User: How does a small protein grip a site that mixes exposed strand backbone, greasy patches and scattered arginines? My target is a putative RNA methyltransferase from Streptomyces, and the binder is an 88-residue miniprotein.

Target: MPVSLPPALDLSLDLLRCPTCRTRRLHPDRGALRCPVGHTFDIARHGYAGLLTGARATSGDDAAMVQARDRFLSTGAYEPLREVGVRLAVDAVPGQGTVVDAGCGTGYHLAGVLDRLPSTRGLGLETSVRALRSAARAHDRAAAVAWDVFRPFPLADGAADVVLNVFAPRNPTEFHRVLRPTGRLIVIRPTRPCPESPAWLATPGTLPQALRAGGTPSGVVG

Starting binder: MKYKVNISIDVFLLDKEDKGLTAEEFKELINNGDFEESDDVLTEIVRLELTEEELKEFARELKGFAKFDKNFDGYDEILLLEKYFEDD

In silico complex, binder last:
């Protein structure tokens, strides 16, 4: 039987709800997902489900974020940050489970979780088409869905054991709705460095003096 | 050449049943950034080693994040980092 449906998306079909009807399930139909009353949503050739339709565009800043994440995937530069989220998510999943990554970017964090949880499925929500192309290929058990985190999620009530949100927009009402009663929310966000603690620090001699903790040491410190 | 960068992050762990929270109470805790029970929030320092290019892209990521998180309190540091890269 030919399978035009990406396997990770097939694994997560029961989590999805029609974004137009809000309550009806979606079924695969020749390169698309369709609700029983006829609403249709394309599956991109890169493998993500295009559930966000209409004229609303998410612009510019998403492209820059995607480029940064793509580079960090190729270099491992964000590995220490990913390990924080991975350990906390792994600790919360009871064996077989479901992880939703709200604002998943390229799928980097979600893929790290699933690498450690072989019986768990994942689903990432993201607006950037460039990021979604990467997210659709990030892991065999991670579905990628084009969606705006600020809108009601096209997901069932109680769909997730873990909602992961890393450096991304938050929707607490929808986090609460899609989490199972025993579910865990993990939000990771950057904070302001303490004036007396090194954050944003670089090796002294490599950053401009204008940065409070780093400066331009070789030209200034001397 | 790589820069050693310490990133301060907040980690919000919130077990839905532990607090018995309504959706509105859940929203209030997350949006305010302060949990009434301190055990749900950990501040961590993460060390990254970034090339100059990677550091510039990280600054852009933080600027993008700051646009949609009104509780993000690192605006001064983002502005300094942005100014540094515009001089280059």

Model: It has to satisfy backbone hydrogen bonds and cover nonpolar surface without burying unpaired charges. All structures and effects here come from computational assessment of the interface, not from experiment. Each design is compared with the template, the best binder so far.

User: What does Ala23Pro + Phe58Leu do?

Model: The predicted effect is neutral, so the template stays. Proline in the binder's first helix touches target His176, as alanine does. In the second helix, Leu58 keeps target Tyr78 and adds a backbone hydrogen bond to it, perhaps offsetting its lost contact with target Trp200.

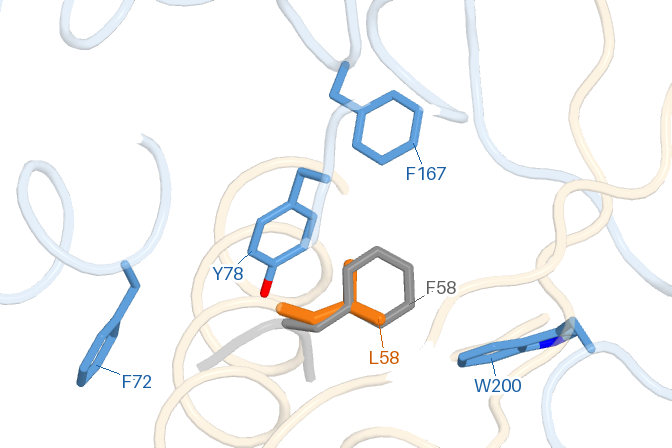
Phe58Leu, with the old side chain in gray, the new in orange, and target Phe72, Tyr78, Phe167 and Trp200 in blue. Here and below, any dashes link polar atoms that lie close in one sampled model; some don't hold up in repeat predictions, and the text doesn't count them.

User: And Phe68Trp + Leu81Phe?

Model: The modelled interface holds level, and neither mutation is kept. Binder Trp68 retains target Phe150 and Pro169 but loses Ala168. Binder Phe81, in the third helix, meets target Trp200 and Leu211 just as leucine does, so the extra bulk finds no new partners.

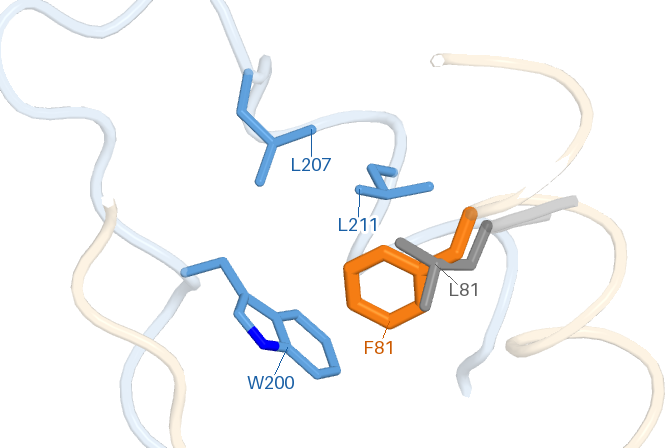
Leu81Phe beside target Trp200, Leu207 and Leu211.

User: What about Leu14Phe + Phe26Tyr?

Model: It ties with the template, which stands. Binder loop residue 14 keeps its backbone hydrogen bond to target Leu185 and now also rests against it. Binder Tyr26 covers the same patch as phenylalanine, with no evident gain from its hydroxyl.

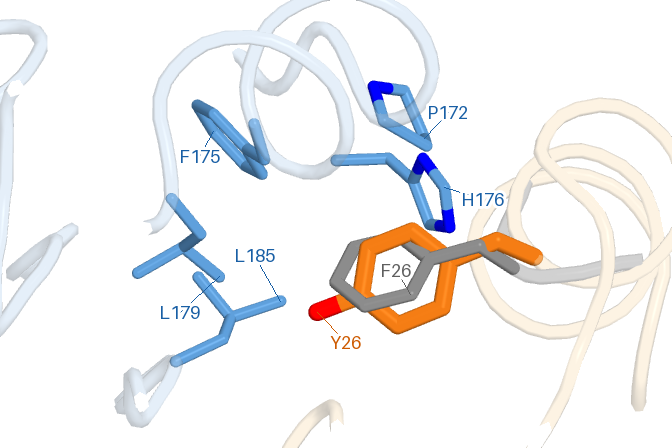
Phe26Tyr among target Pro172, Phe175, His176 and Leu185.

User: How does Glu54Leu + Asn71Arg fare?

Model: It is predicted to be neutral and is set aside. Binder Leu54 trades a hydrogen bond with target Thr75 for contact with Tyr78. Binder Arg71 bonds to the backbone of target Pro190 but brings positive charge near Arg189, so gains and costs may cancel.

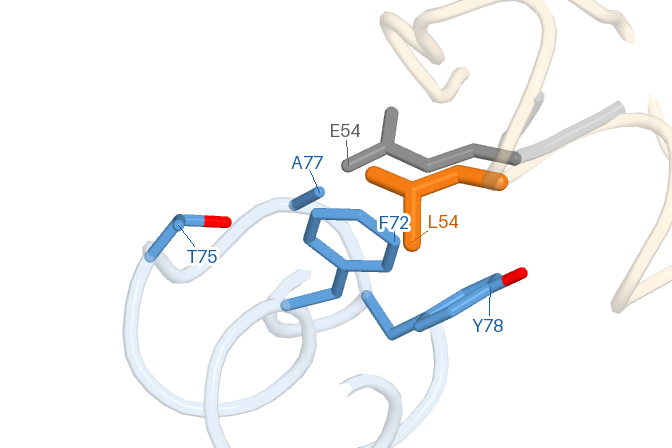
Glu54Leu near target Phe72, Thr75, Ala77 and Tyr78.

User: What happens with Ile30Leu + Ile45Leu?

Model: The design is equivalent by the score, leaving the template in place. Binder Leu30 holds target Pro172 and Leu185 but lets go of Arg170. On the binder's second strand, Ile45 only grazes target Pro198, and leucine finds no lasting partner.

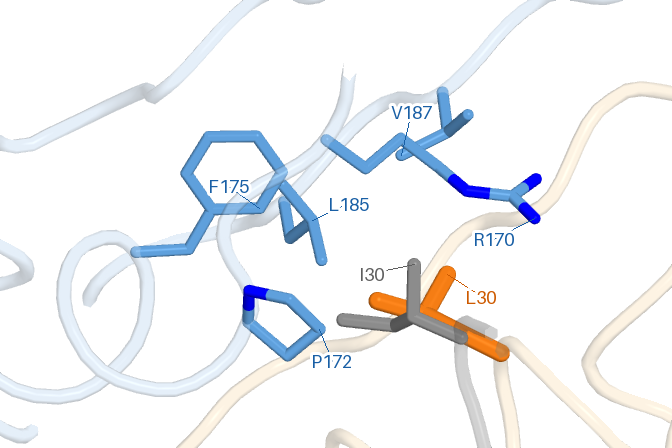
Ile30Leu with target Arg170, Pro172 and Leu185.

User: And Lys4Met + Leu21Thr?

Model: The predicted effect is negligible, so neither is adopted. Binder position 4 merely brushes the target with either side chain. Binder position 21 bonds to target His176 through its backbone, which threonine supplies equally well.

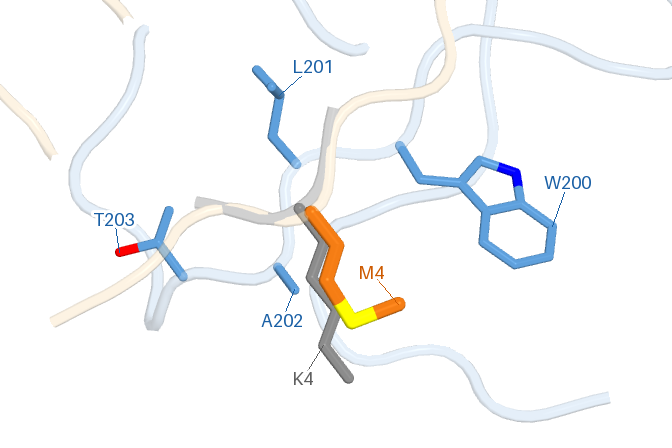
Lys4Met alongside target Leu201, Ala202 and Thr203.

User: What does Lys2Asn + Val46Ala give?

Model: The modelled interface deteriorates, and the pair is dropped. Val46 on the binder's second strand covers target Pro80 and Leu81, whereas alanine reaches only Leu81. Lost nonpolar cover is a plausible cause, since binder position 2 hardly engages the target, but the mutations are not tested separately.

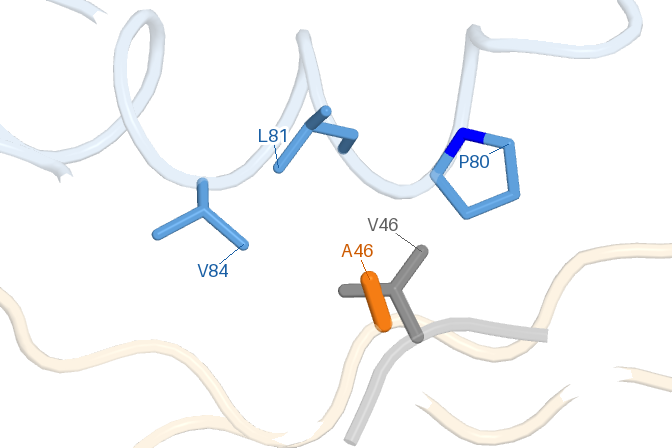
Val46Ala facing target Pro80, Leu81 and Val84.

User: How about Leu13Arg + Ala23Leu?

Model: The predicted effect is positive, and this becomes the template. Local contacts do not explain it: binder Leu23 still touches target His176, while binder Arg13 gives up target Leu88 and sits near the like-charged Arg184.

However, the binder shifts. Its Asn6 replaces its Ser8 as backbone partner of target Thr191, and its Asp10 leaves the backbone of target Arg189. This suggests that the first strand slides by two residues, possibly into a better fit. Neither mutation can be credited alone.

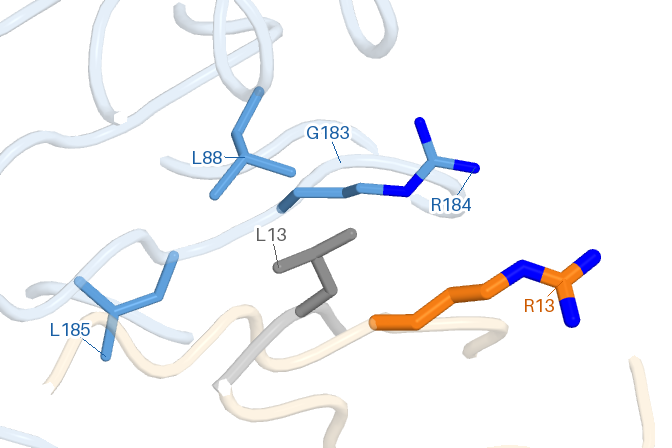
Leu13Arg near target Leu88, Gly183, Arg184 and Leu185.

User: What comes of Ile7Phe + Arg13Lys?

Model: It is level by the score and is not retained. Binder Phe7 contacts target Leu81 and Phe167 like isoleucine, but loses a backbone hydrogen bond to Thr191. Binder Lys13 lies against target Arg184 and preserves the positive charge, making it a conservative swap.

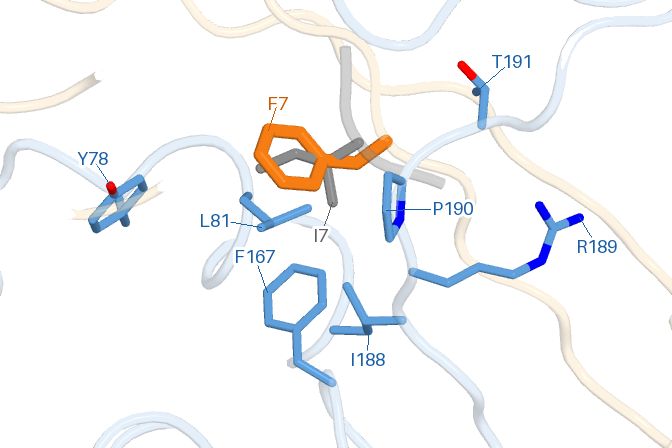
Ile7Phe with target Leu81, Phe167 and Thr191.

User: And Asp73Gln + Glu77Val?

Model: The pair is predicted to be neutral, so the template is unchanged. Binder loop position 73 loosens its contact with target Pro193, and binder position 77 only skims the surface before and after. Neither acid appears essential in this arrangement.

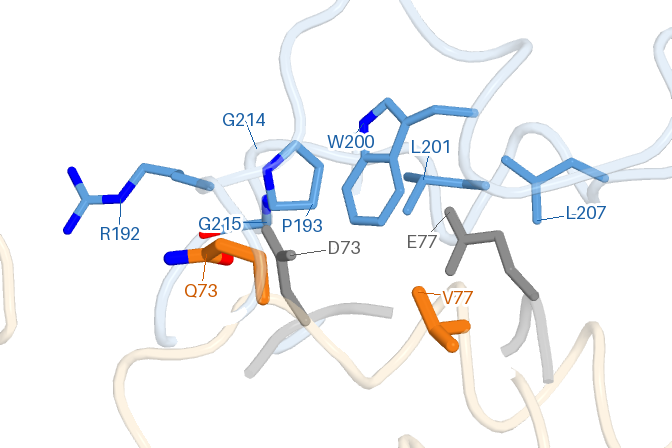
Asp73Gln + Glu77Val near target Arg192, Pro193, Trp200 and Leu201.

User: What does Ile30Val + Leu80Glu do?

Model: The modelled interface improves, and both mutations enter the template. Binder Val30 keeps target Arg170, Pro172 and Leu185 and adds a backbone hydrogen bond to Arg170. Being smaller than isoleucine or leucine, valine may let the helix settle closer. Binder position 80 has no stable target contact either way, though glutamate could contribute by suiting solvent or the arginine-rich surroundings.

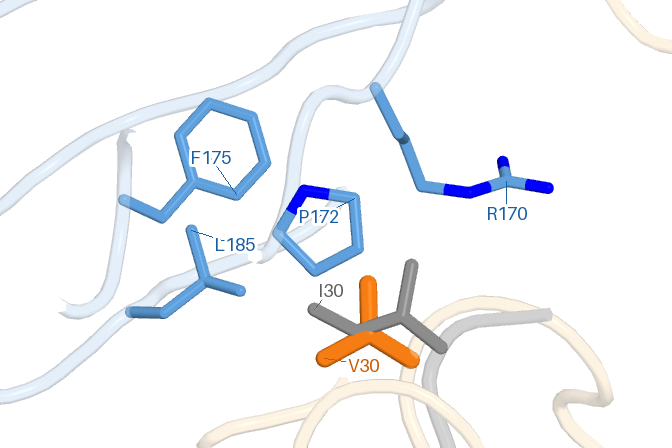
Ile30Val beside target Arg170, Pro172, Phe175 and Leu185.

User: How does Lys4Arg + Thr22Ser compare?

Model: It is on a par by the score, and neither carries forward. Binder Arg4 keeps the backbone pairing with target Ala202 and adds some packing there. Binder loop position 22 stays clear of the target.

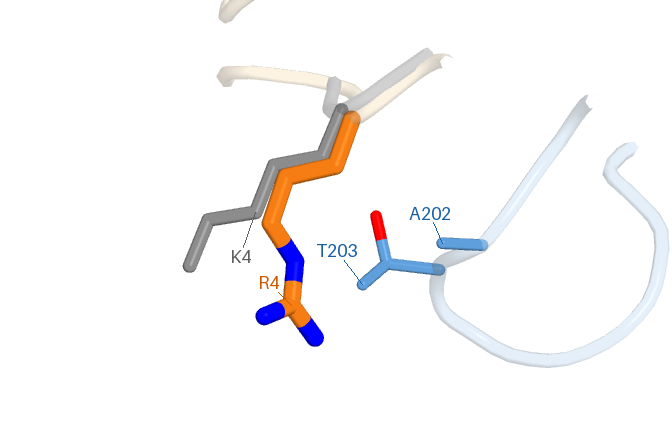
Lys4Arg next to target Ala202 and Thr203.

User: What about Phe26Ala + Asp76Glu?

Model: This design is predicted to be deleterious and is discarded. Binder Phe26 spans target Pro172, Phe175, His176 and Leu185, while alanine scarcely reaches Pro172. With binder position 76 away from the interface, the missing ring is the likely cause, consistent with tyrosine being tolerated earlier.

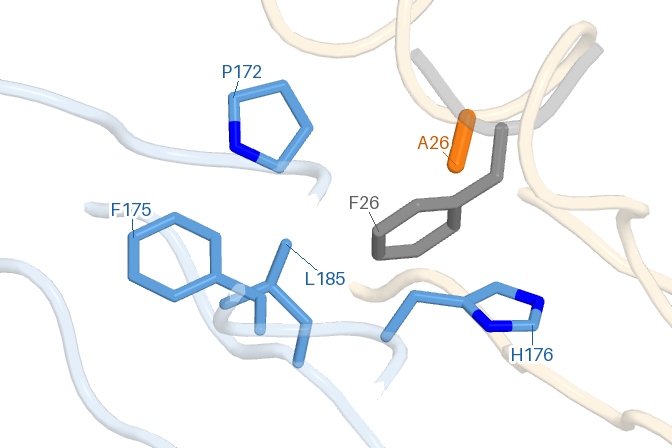
Phe26Ala among target Pro172, Phe175, His176 and Leu185.

User: And Leu62Phe + Tyr84Phe?

Model: It is inferior by the score, so the template stays. Binder Phe62 keeps target Phe167 and Pro190 but loses Trp200, perhaps because a rigid ring fits less well than leucine. Binder Phe84 loses tyrosine's contacts with target Leu207 and Leu211. Either loss could be responsible.

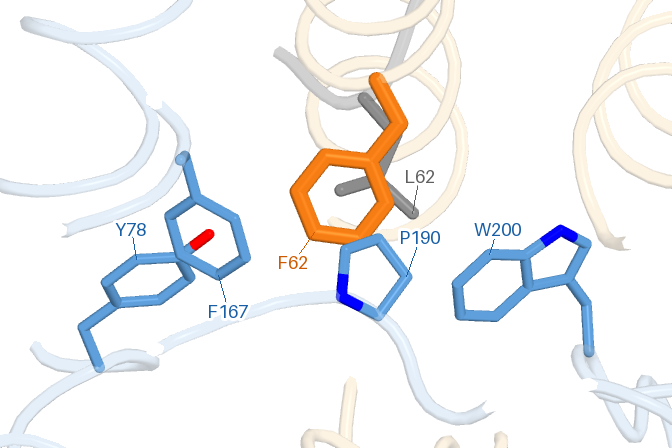
Leu62Phe with target Tyr78, Phe167, Pro190 and Trp200.

User: What happens with Asn31Arg + Leu50Tyr?

Model: The predicted effect is neutral, and the pair is left out. Binder position 31 remains peripheral. Binder Tyr50 keeps target Phe72 and adds packing and a hydrogen bond at Ala77, but binder Glu54 loses its contact with that alanine and its bond to target Thr75, suggesting an even trade.

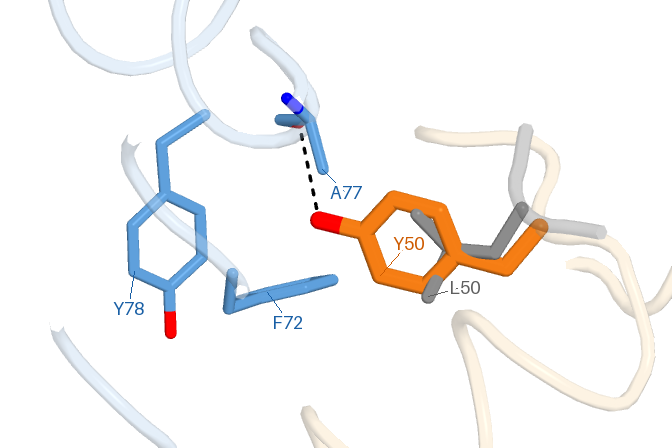
Leu50Tyr beside target Phe72, Ala77 and Tyr78.

User: Which design is best overall?

Model: The one carrying Leu13Arg + Ala23Leu + Ile30Val + Leu80Glu. It is far superior to the start by the score, and its interface is predicted with confidence.

Best binder: MKYKVNISIDVFRLDKEDKGLTLEEFKELVNNGDFEESDDVLTEIVRLELTEEELKEFARELKGFAKFDKNFDGYDEILELEKYFEDD

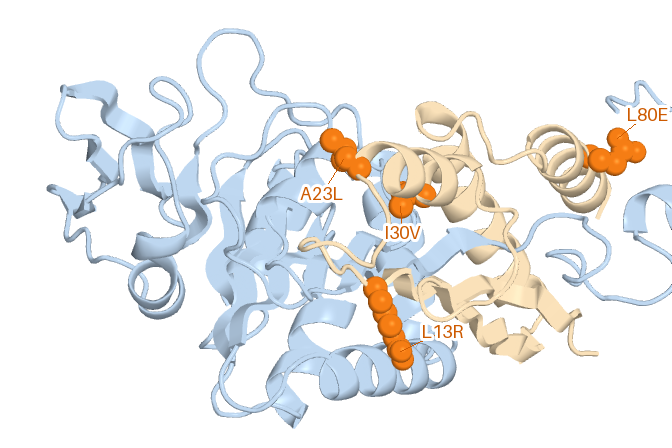
The whole complex, with the target pale blue, the binder pale orange and side chains that differ from the start as orange spheres.

User: So what does this target want from a binder?

Model: The predictions favor a binder strand whose residues 6, 8, 10 and 12 pair with the backbone of target Thr191, Arg189, Val187 and Leu185. Between them, nonpolar Ile7, Ile9 and Val11 cover the target helix bearing Leu81 and Leu88. Binder acids Asp10, Glu44, Glu61 and Asp69 meet target arginines, although no mutation tests them.

Around that strand, the models favor an aromatic ring at binder position 26, a compact branched residue at 30, valine over alanine at 46, and leucine at 62 together with tyrosine at 84. These preferences are inferred from paired mutations. The predictions argue against trimming nonpolar anchors to alanine, and show little reward for enlarging side chains that already fit or altering those at the rim.